Interviewer: How does a binder cover exposed aromatic side chains while also satisfying the charges and backbone groups around them? That is the problem at this site on a peptidyl-prolyl cis-trans isomerase from leotiomyceta.

The target is: MPASHTPFQSHEAPNPSVSEAVAHSLPHPARSLTSSPTDQQGTIVVELYTQHAPRTCENFRALAERGYYDNTIFHRIIPDFMVQGGDPTGTGRGGESIYGPKFDDEIHPGLKHTGAGILSMANAGPNTNGSQFFITLAPTPWLDGKHAIFGRVRKGIRVVQRMGLVPTDADDRPRTDVRINRAYVLRGDGGGGGEEGEEEVGGEA

The starting minibinder, of 83 residues, is: MKKKYKLRFFREEDEKFKERVEKILEKFLERLEKHGGERRTMVVKLSDGSLVFLRYDPETKTIDVYFIDKNGYPEKVAELEEE

Backbone model:
């Protein structure tokens, strides 16, 4: 009876030990999806892969911290594929990064879209990252090498799964908005960030 | 395929693409029937590196057909509805 039931396991998913090594120095945005008039309420906690995609993670963190994602919708949901949001205009054509309208891809060869719950950047071709992101609902290996993976769902995968079941129109837009009430940075339990620096000070360039 | 289906493309497509989608749909329908509707998705890679992604919705009994370009951008291009 061993082994056949590891449904959240993504063997090719980014290794948690690397994420944990920097998790204390980069807060996790958390979101509540409680504003929807549907039953799509809940909190999603993501873990950012700051060692693999440092600029992408900083962009996401900073946009969340300044309220950029607050009250934004997931404007495109394709069941069994992904949920996409992070566009303040809600049109799918908007959103900018903290670095300007676009920034370069941070695609790490060790990161693959191996299963549900992977946090990755939406784009319009190479080196066109702005603010839009998606969370996978299933393996999407055809996106490997084309979209920058920068994190994963740590808590609330069932919230994400319920989002994937909302009715949508012909453009894959939810018929009832699925909205981020607020996105914010988690600081851990009181200053866990910088634990690496405890052993050795100031090595970061 | 004993059931009747209505295939609708949302925009004009060239005839070769339509024929390719129809063949892919036929294969997908056979797979759905074989597995009692449990294998709800199919991805087919095209020669130019783009993809066709198909998804069966058991609530509406429709199949959505997506074209996924070489950058991974999905566009719904057709729908097959059981009648």
């Amino acid at each position: 009876m061993p082994a056949s039931h590891t449904p959240f396991q993504s063997h090719e998913a980014p290794n948690p030990s690397v994420s944990e090594a920097v998790a204390h120095s980069l807060p996790h945005p958390a979101r509540s999806l409680t504003s929807s008039p549907t039953d799509q309420q809940g909190t999603i906690v993501v873990e950012l892969y700051t060692q693999h995609a440092p600029r992408t993670c900083e962009n996401f963190r900073a946009l969340a911290e300044r309220g950029y994602y607050d009250n934004t919708i997931f404007h495109r949901i394709i069941p069994d594929f992904m949920v996409q949001g992070g566009d303040p205009t809600g049109t799918g054509r908007g959103g900018e990064s903290i670095y300007g309208p676009k920034f370069d891809d941070e695609i790490h060869p060790g990161l693959k879209h191996t299963g549900a719950g992977i946090l990755s950047m939406a784009n319009a071709g190479p080196n066109t990252n702005g603010s839009q992101f998606f969370i996978t609902l299933a393996p999407t290996p055809w996106l490997d090498g084309k979209h920058a993976i920068f994190g994963r769902v740590r808590k609330g995968i069932r919230v994400v799964q319920r989002m994937g079941l909302v009715p949508t129109d012909a453009d894959d837009r939810p018929r009832t908005d699925v909205r981020i009430n607020r996105a914010y940075v988690l600081r851990g339990d009181g200053g866990g960030g910088g634990e690496e620096g405890e052993e050795e000070v100031g090595g970061e360039a | 395929m004993k059931k009747k289906y209505k295939l609708r493309f949302f925009r004009e497509e060239d005839e070769k693409f339509k024929e390719r989608v129809e063949k892919i749909l036929e294969k997908f329908l056979e797979r759905l029937e074989k597995h009692g509707g449990e294998r709800r998705t199919m991805v087919v890679k095209l020669s130019d590196g783009s993809l066709v992604f198909l998804r069966y919705d058991p609530e509406t009994k429709t199949i959505d057909v997506y074209f996924i370009d070489k950058n991974g951008y999905p566009e719904k291009v057709a729908e097959l509805e059981e009648e």

Designer: Every structure and binding verdict here comes from computation, with nothing measured. In the starting model, the binder's sheet covers target I78, F81 and W142, with salt bridges to target D80 and D172. Each round mutates the parent sequence, meaning the best design so far.

Interviewer: What does R55H do?

Designer: It is far inferior by the score. Binder R55, on strand 3, lies against target P79 and D80 and forms a salt bridge with the latter. With histidine, no reliable pose emerges, plausibly because a shorter, mostly neutral side chain cannot maintain that pairing.

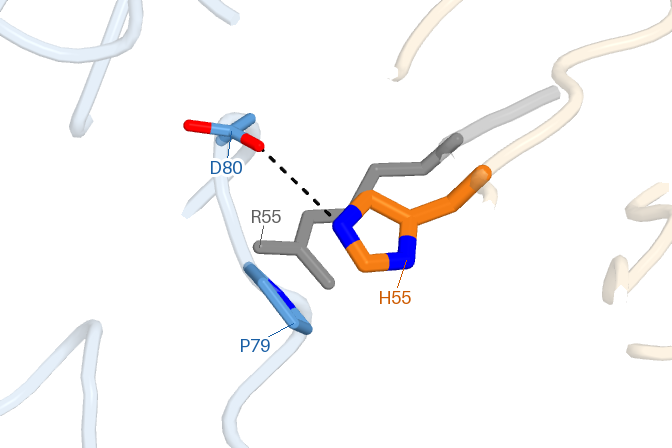
R55H beside target P79 and D80, with the old side chain gray, the new one orange and target residues blue. Only one of the repeated predictions is pictured each time, with dashes for its possible hydrogen bonds; a bond that most other predictions lack is treated as absent in the text.

Interviewer: And L51I+R55E+I68P+K70R?

Designer: That combination is inferior by the score. The binder docks differently: its residue 51 moves from target W142 to D80, while its residue 55 leaves D80 for W142. Binder positions 68 and 70 lose their hold on the target. Charge reversal and a proline within a strand are both suspects, but neither is isolated.

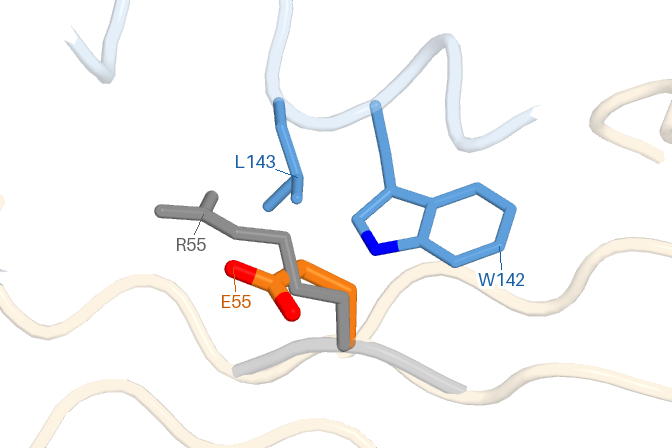
R55E near target W142 and L143, with the old binder overlaid on the new pose.

Interviewer: How does K76L fare?

Designer: By the score, it is far inferior. Binder K76, on strand 5, gives up a salt bridge with target D172 for leucine packing against target A170. Binder Y73 also switches from target R76 to N123. I infer that the acidic loop around D172 prefers a positive neighbor.

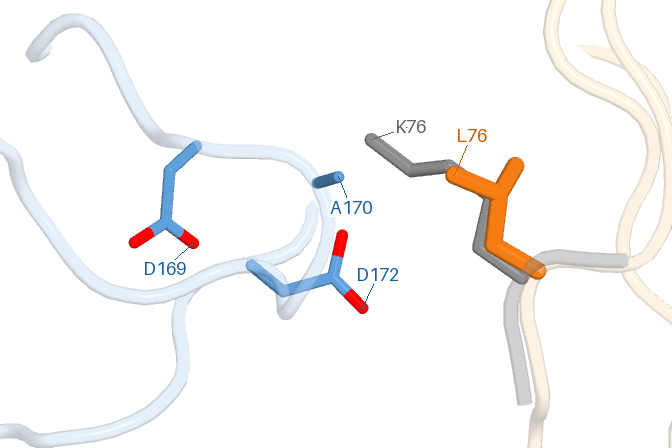
K76L with target D169, A170 and D172.

Interviewer: What about Y73N?

Designer: This mutation is far superior by the score and enters the parent sequence. The binder's tyrosine, on strand 5, rests against target R76 and hydrogen-bonds to it. Asparagine instead bonds to the backbone of target N123, and the pose shifts. A compact amide may let the strand settle more comfortably against that loop.

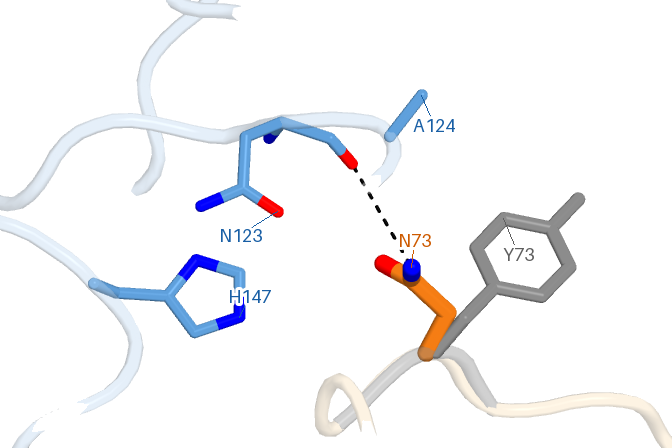
Y73N near target N123, A124 and H147, with the old binder overlaid on the new pose.

Interviewer: What happens with F53Y?

Designer: It is inferior to the new parent sequence by the score. Either ring, projecting from strand 3, contacts target F81 and W142, but binder T41 now loses touch with target D80. The added hydroxyl may be awkward beside this hydrophobic patch, though the contacts do not settle the cause.

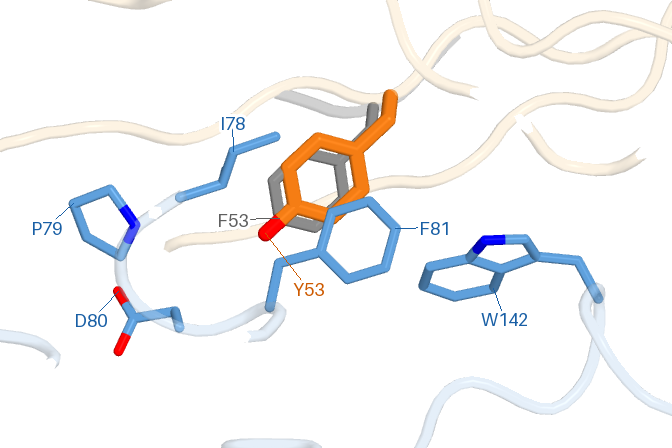
F53Y among target I78, P79, D80, F81 and W142.

Interviewer: And Y66D?

Designer: The variant is far inferior by the score. Binder Y66, on strand 4, touches target I78 and D172 and hydrogen-bonds to the latter. With aspartate, the binder cannot be placed with confidence. Removing the ring and bringing two acids together probably both hurt.

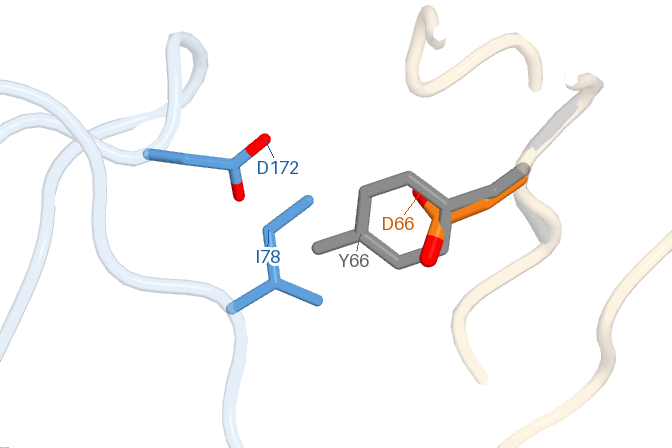
Y66D overlaid on the earlier pose, beside target I78 and D172.

Interviewer: Where does P74I land?

Designer: It comes out far inferior by the score. Binder P74, on strand 5, nestles against target R76, I78 and F81. Isoleucine keeps the backbone hydrogen bond to that arginine but packs only against the other two. As the pose shifts, binder I68 leaves target F81, although binder R55 gains a bond to the target P79 backbone. Proline's compact ring seems to fit better.

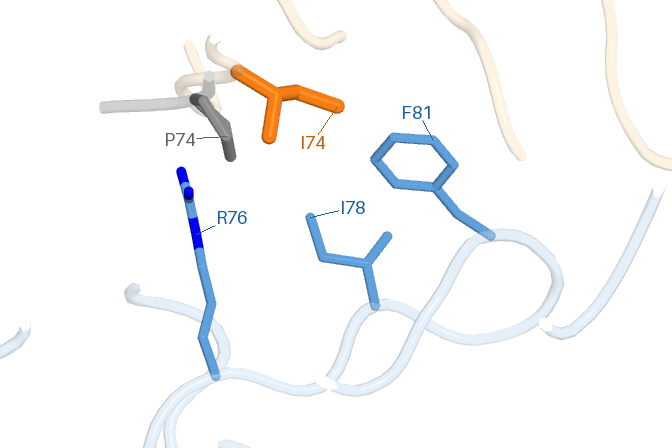
P74I with target R76, I78 and F81.

Interviewer: What does R31E change?

Designer: The score is essentially level, so the parent sequence stays. Position 31 is on the binder's first helix, where neither residue keeps a lasting target contact, which may explain why reversing the charge is tolerated.

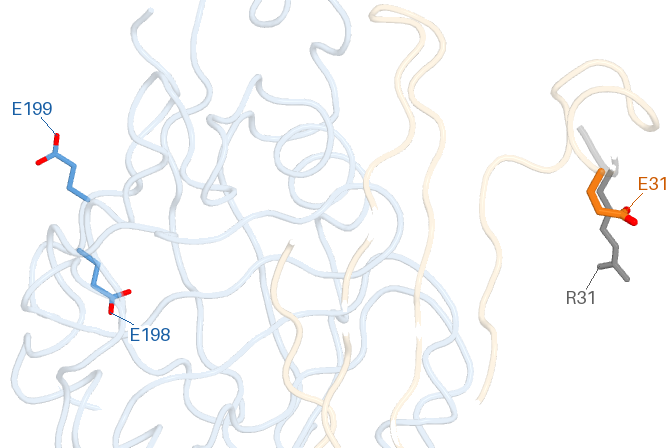
R31E with target E198 and E199.

Interviewer: How about R31N+F53M+N71D+P74D?

Designer: Together they are far inferior by the score, and the docking becomes uncertain. In the parent sequence, binder F53 and P74 cover the hydrophobic patch, while binder N71, in a loop, touches target G125 and makes a backbone hydrogen bond to target H147. With all three disturbed alongside the helix position, blame cannot be assigned.

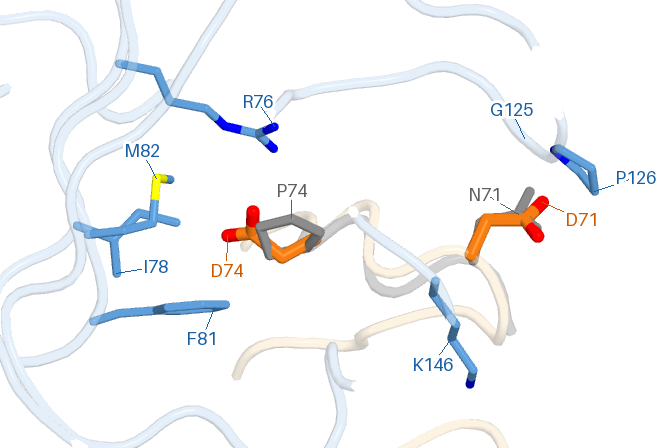
N71D and P74D overlaid on the earlier pose, near target R76, I78, F81, G125 and K146.

Interviewer: And M42N?

Designer: It scores about the same and is not kept. Although binder position 42 lies on strand 2 between residues that meet the target, neither methionine nor asparagine engages it steadily.

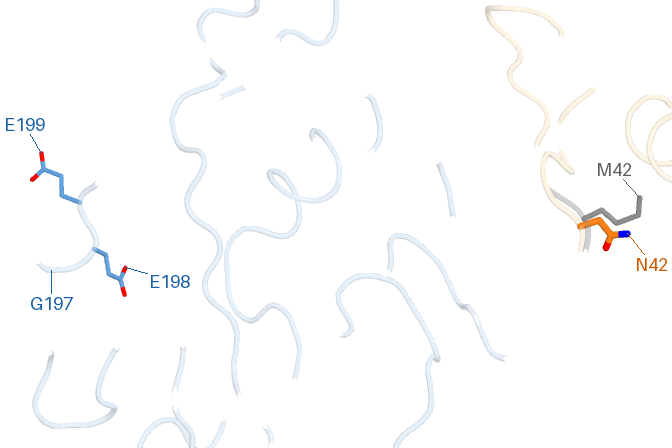
M42N with target G197, E198 and E199.

Interviewer: What comes of R39I+V44A+F53M+E75Q?

Designer: This set is far inferior by the score. Binder M53 still reaches target F81 but lacks phenylalanine's contact with target W142. The pose shifts, and binder R55, I68 and P74 each lose some packing. The other mutated positions have little or no target contact, making the lost ring a reasonable but unproven explanation.

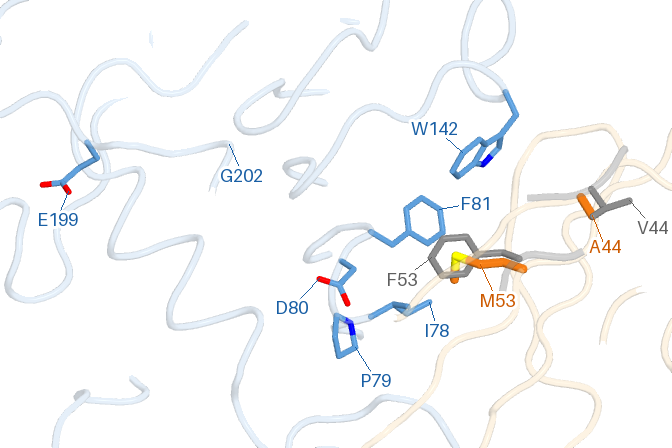
F53M and V44A with target residues including D80, F81 and W142.

Interviewer: What does P74D do alone?

Designer: By the score, it is far inferior. Aspartate gains a salt bridge with target R76 and still touches target F81, but abandons target I78. In the shifted pose, binder I68 comes off F81, and binder N71 and N73 lose their hydrogen bonds to target H147 and N123. The new charge pair apparently cannot repay that disruption.

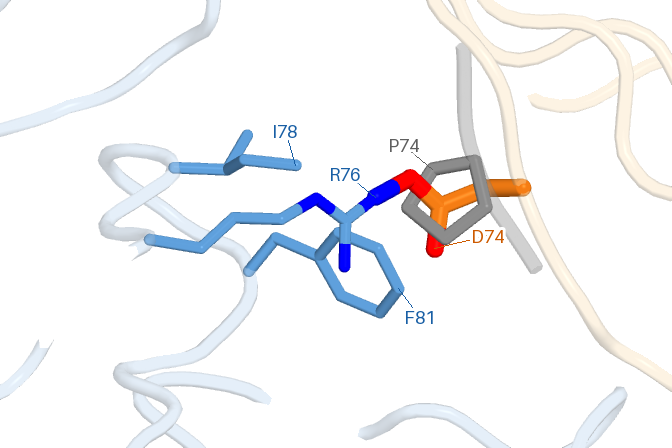
P74D beside target R76, I78 and F81.

Interviewer: And R39L+R40H+V43I+K76I?

Designer: The result is far inferior by the score, with no dependable pose. Binder V43 normally meets target W142, and binder K76 pairs with target D172, while the two loop arginines have no stable partners on the target. Losing the lysine echoes K76L, but this round cannot separate the effects.

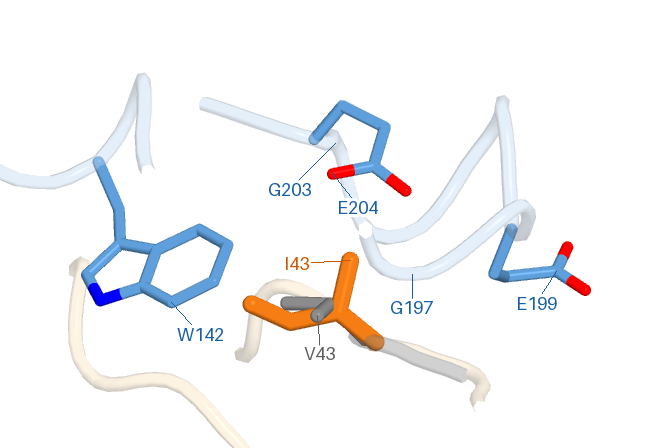
V43I overlaid on the earlier pose, with target residues including W142 and E199.

Interviewer: How does K76M compare?

Designer: It is inferior by the score. The salt bridge disappears, and methionine only grazes target A170 and D172. Since it resembles lysine in length and flexibility, the missing charge is the likely cost.

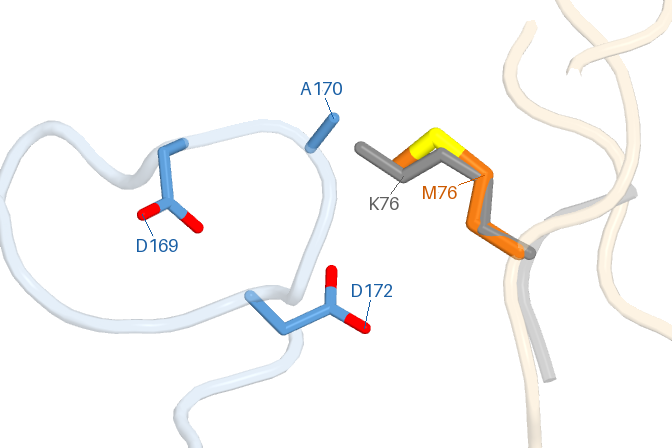
K76M beside target D169, A170 and D172.

Interviewer: What about E13V+T41V+L51A+K76R?

Designer: This combination is superior by the score and becomes the parent sequence. Binder V41 touches target D80 as threonine does, binder A51 no longer reaches target W142, and loop position 13 stays out of contact. Binder R76 merely brushes target D169, A170 and D172, without lysine's salt bridge. The pose shifts, giving binder G49 a backbone hydrogen bond to target K146 while binder P74 loses its bond to target R76. That repositioning may help, but no single mutation can claim the gain.

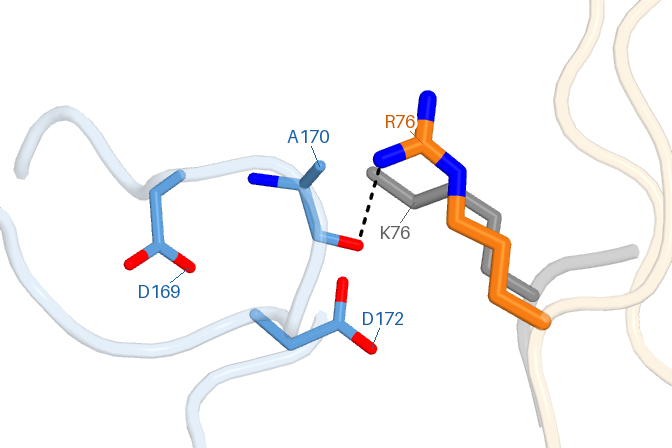
K76R with target D169, A170 and D172.

Interviewer: How does K45N+Y66D+I68K+K70Q turn out?

Designer: It is far inferior by the score and yields no trustworthy pose. In the parent sequence, binder K45 and I68 lean on target W142, with I68 also meeting target F81. Binder Y66 spans target I78 and D172, and binder K70 makes a backbone hydrogen bond to target K146. Y66D alone unsettles an earlier parent, so it may suffice here, and a lysine facing the aromatic patch could add to the harm.

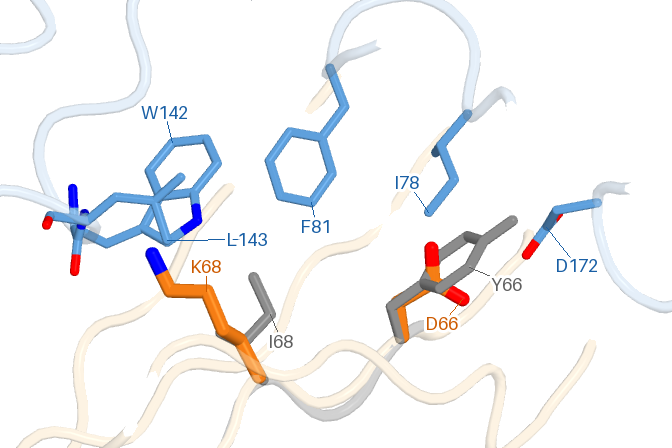
I68K and Y66D overlaid on the earlier pose, near target I78, F81, W142, L143 and D172.

Interviewer: And R76K?

Designer: The score is about unchanged, so the binder keeps arginine. Lysine restores the salt bridge with target D172 without a clear benefit. Either positive residue seems adequate, which suggests that the earlier gain comes from among E13V, T41V and L51A.

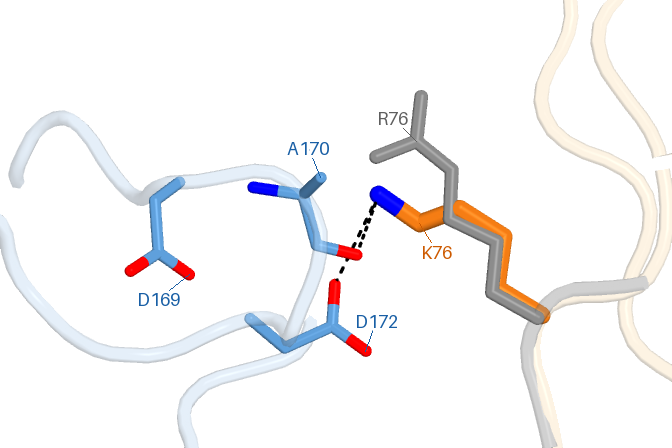
R76K beside target D169, A170 and D172.

Interviewer: Which design is best overall?

Designer: The one carrying E13V+T41V+L51A+Y73N+K76R. It is far superior to the start by the score, and its interface is predicted with confidence.

Its sequence is: MKKKYKLRFFREVDEKFKERVEKILEKFLERLEKHGGERRVMVVKLSDGSAVFLRYDPETKTIDVYFIDKNGNPERVAELEEE

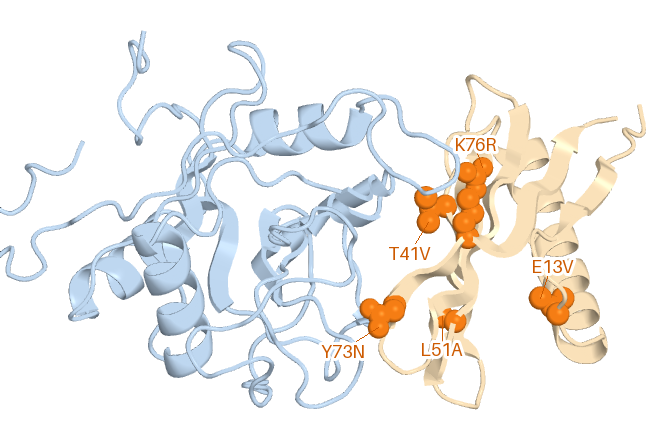
The whole final complex, with the target pale blue, the binder pale orange and the side chains that differ from the start as orange spheres.

Interviewer: What does this target want from a binder?

Designer: The predictions favor a sheet that lays closely fitting hydrophobic side chains over target I78, F81 and W142: valine at binder position 43, phenylalanine at 53, isoleucine at 68 and proline at 74. Around that patch, they favor arginine at 55 for target D80, tyrosine at 66 for target I78 and D172, and lysine or arginine at 76 near the acidic loop. Asparagine at 73, reaching the target N123 backbone, gives the clearest single gain, while binder G49, K70 and N71 add backbone hydrogen bonds to target K146 and H147.

They disfavor acids at binder positions 66 and 74, loss of positive charge at 55 or 76, tyrosine at 53 and isoleucine at 74. In these models, a new salt bridge does not make up for disturbing the fit over the hydrophobic patch.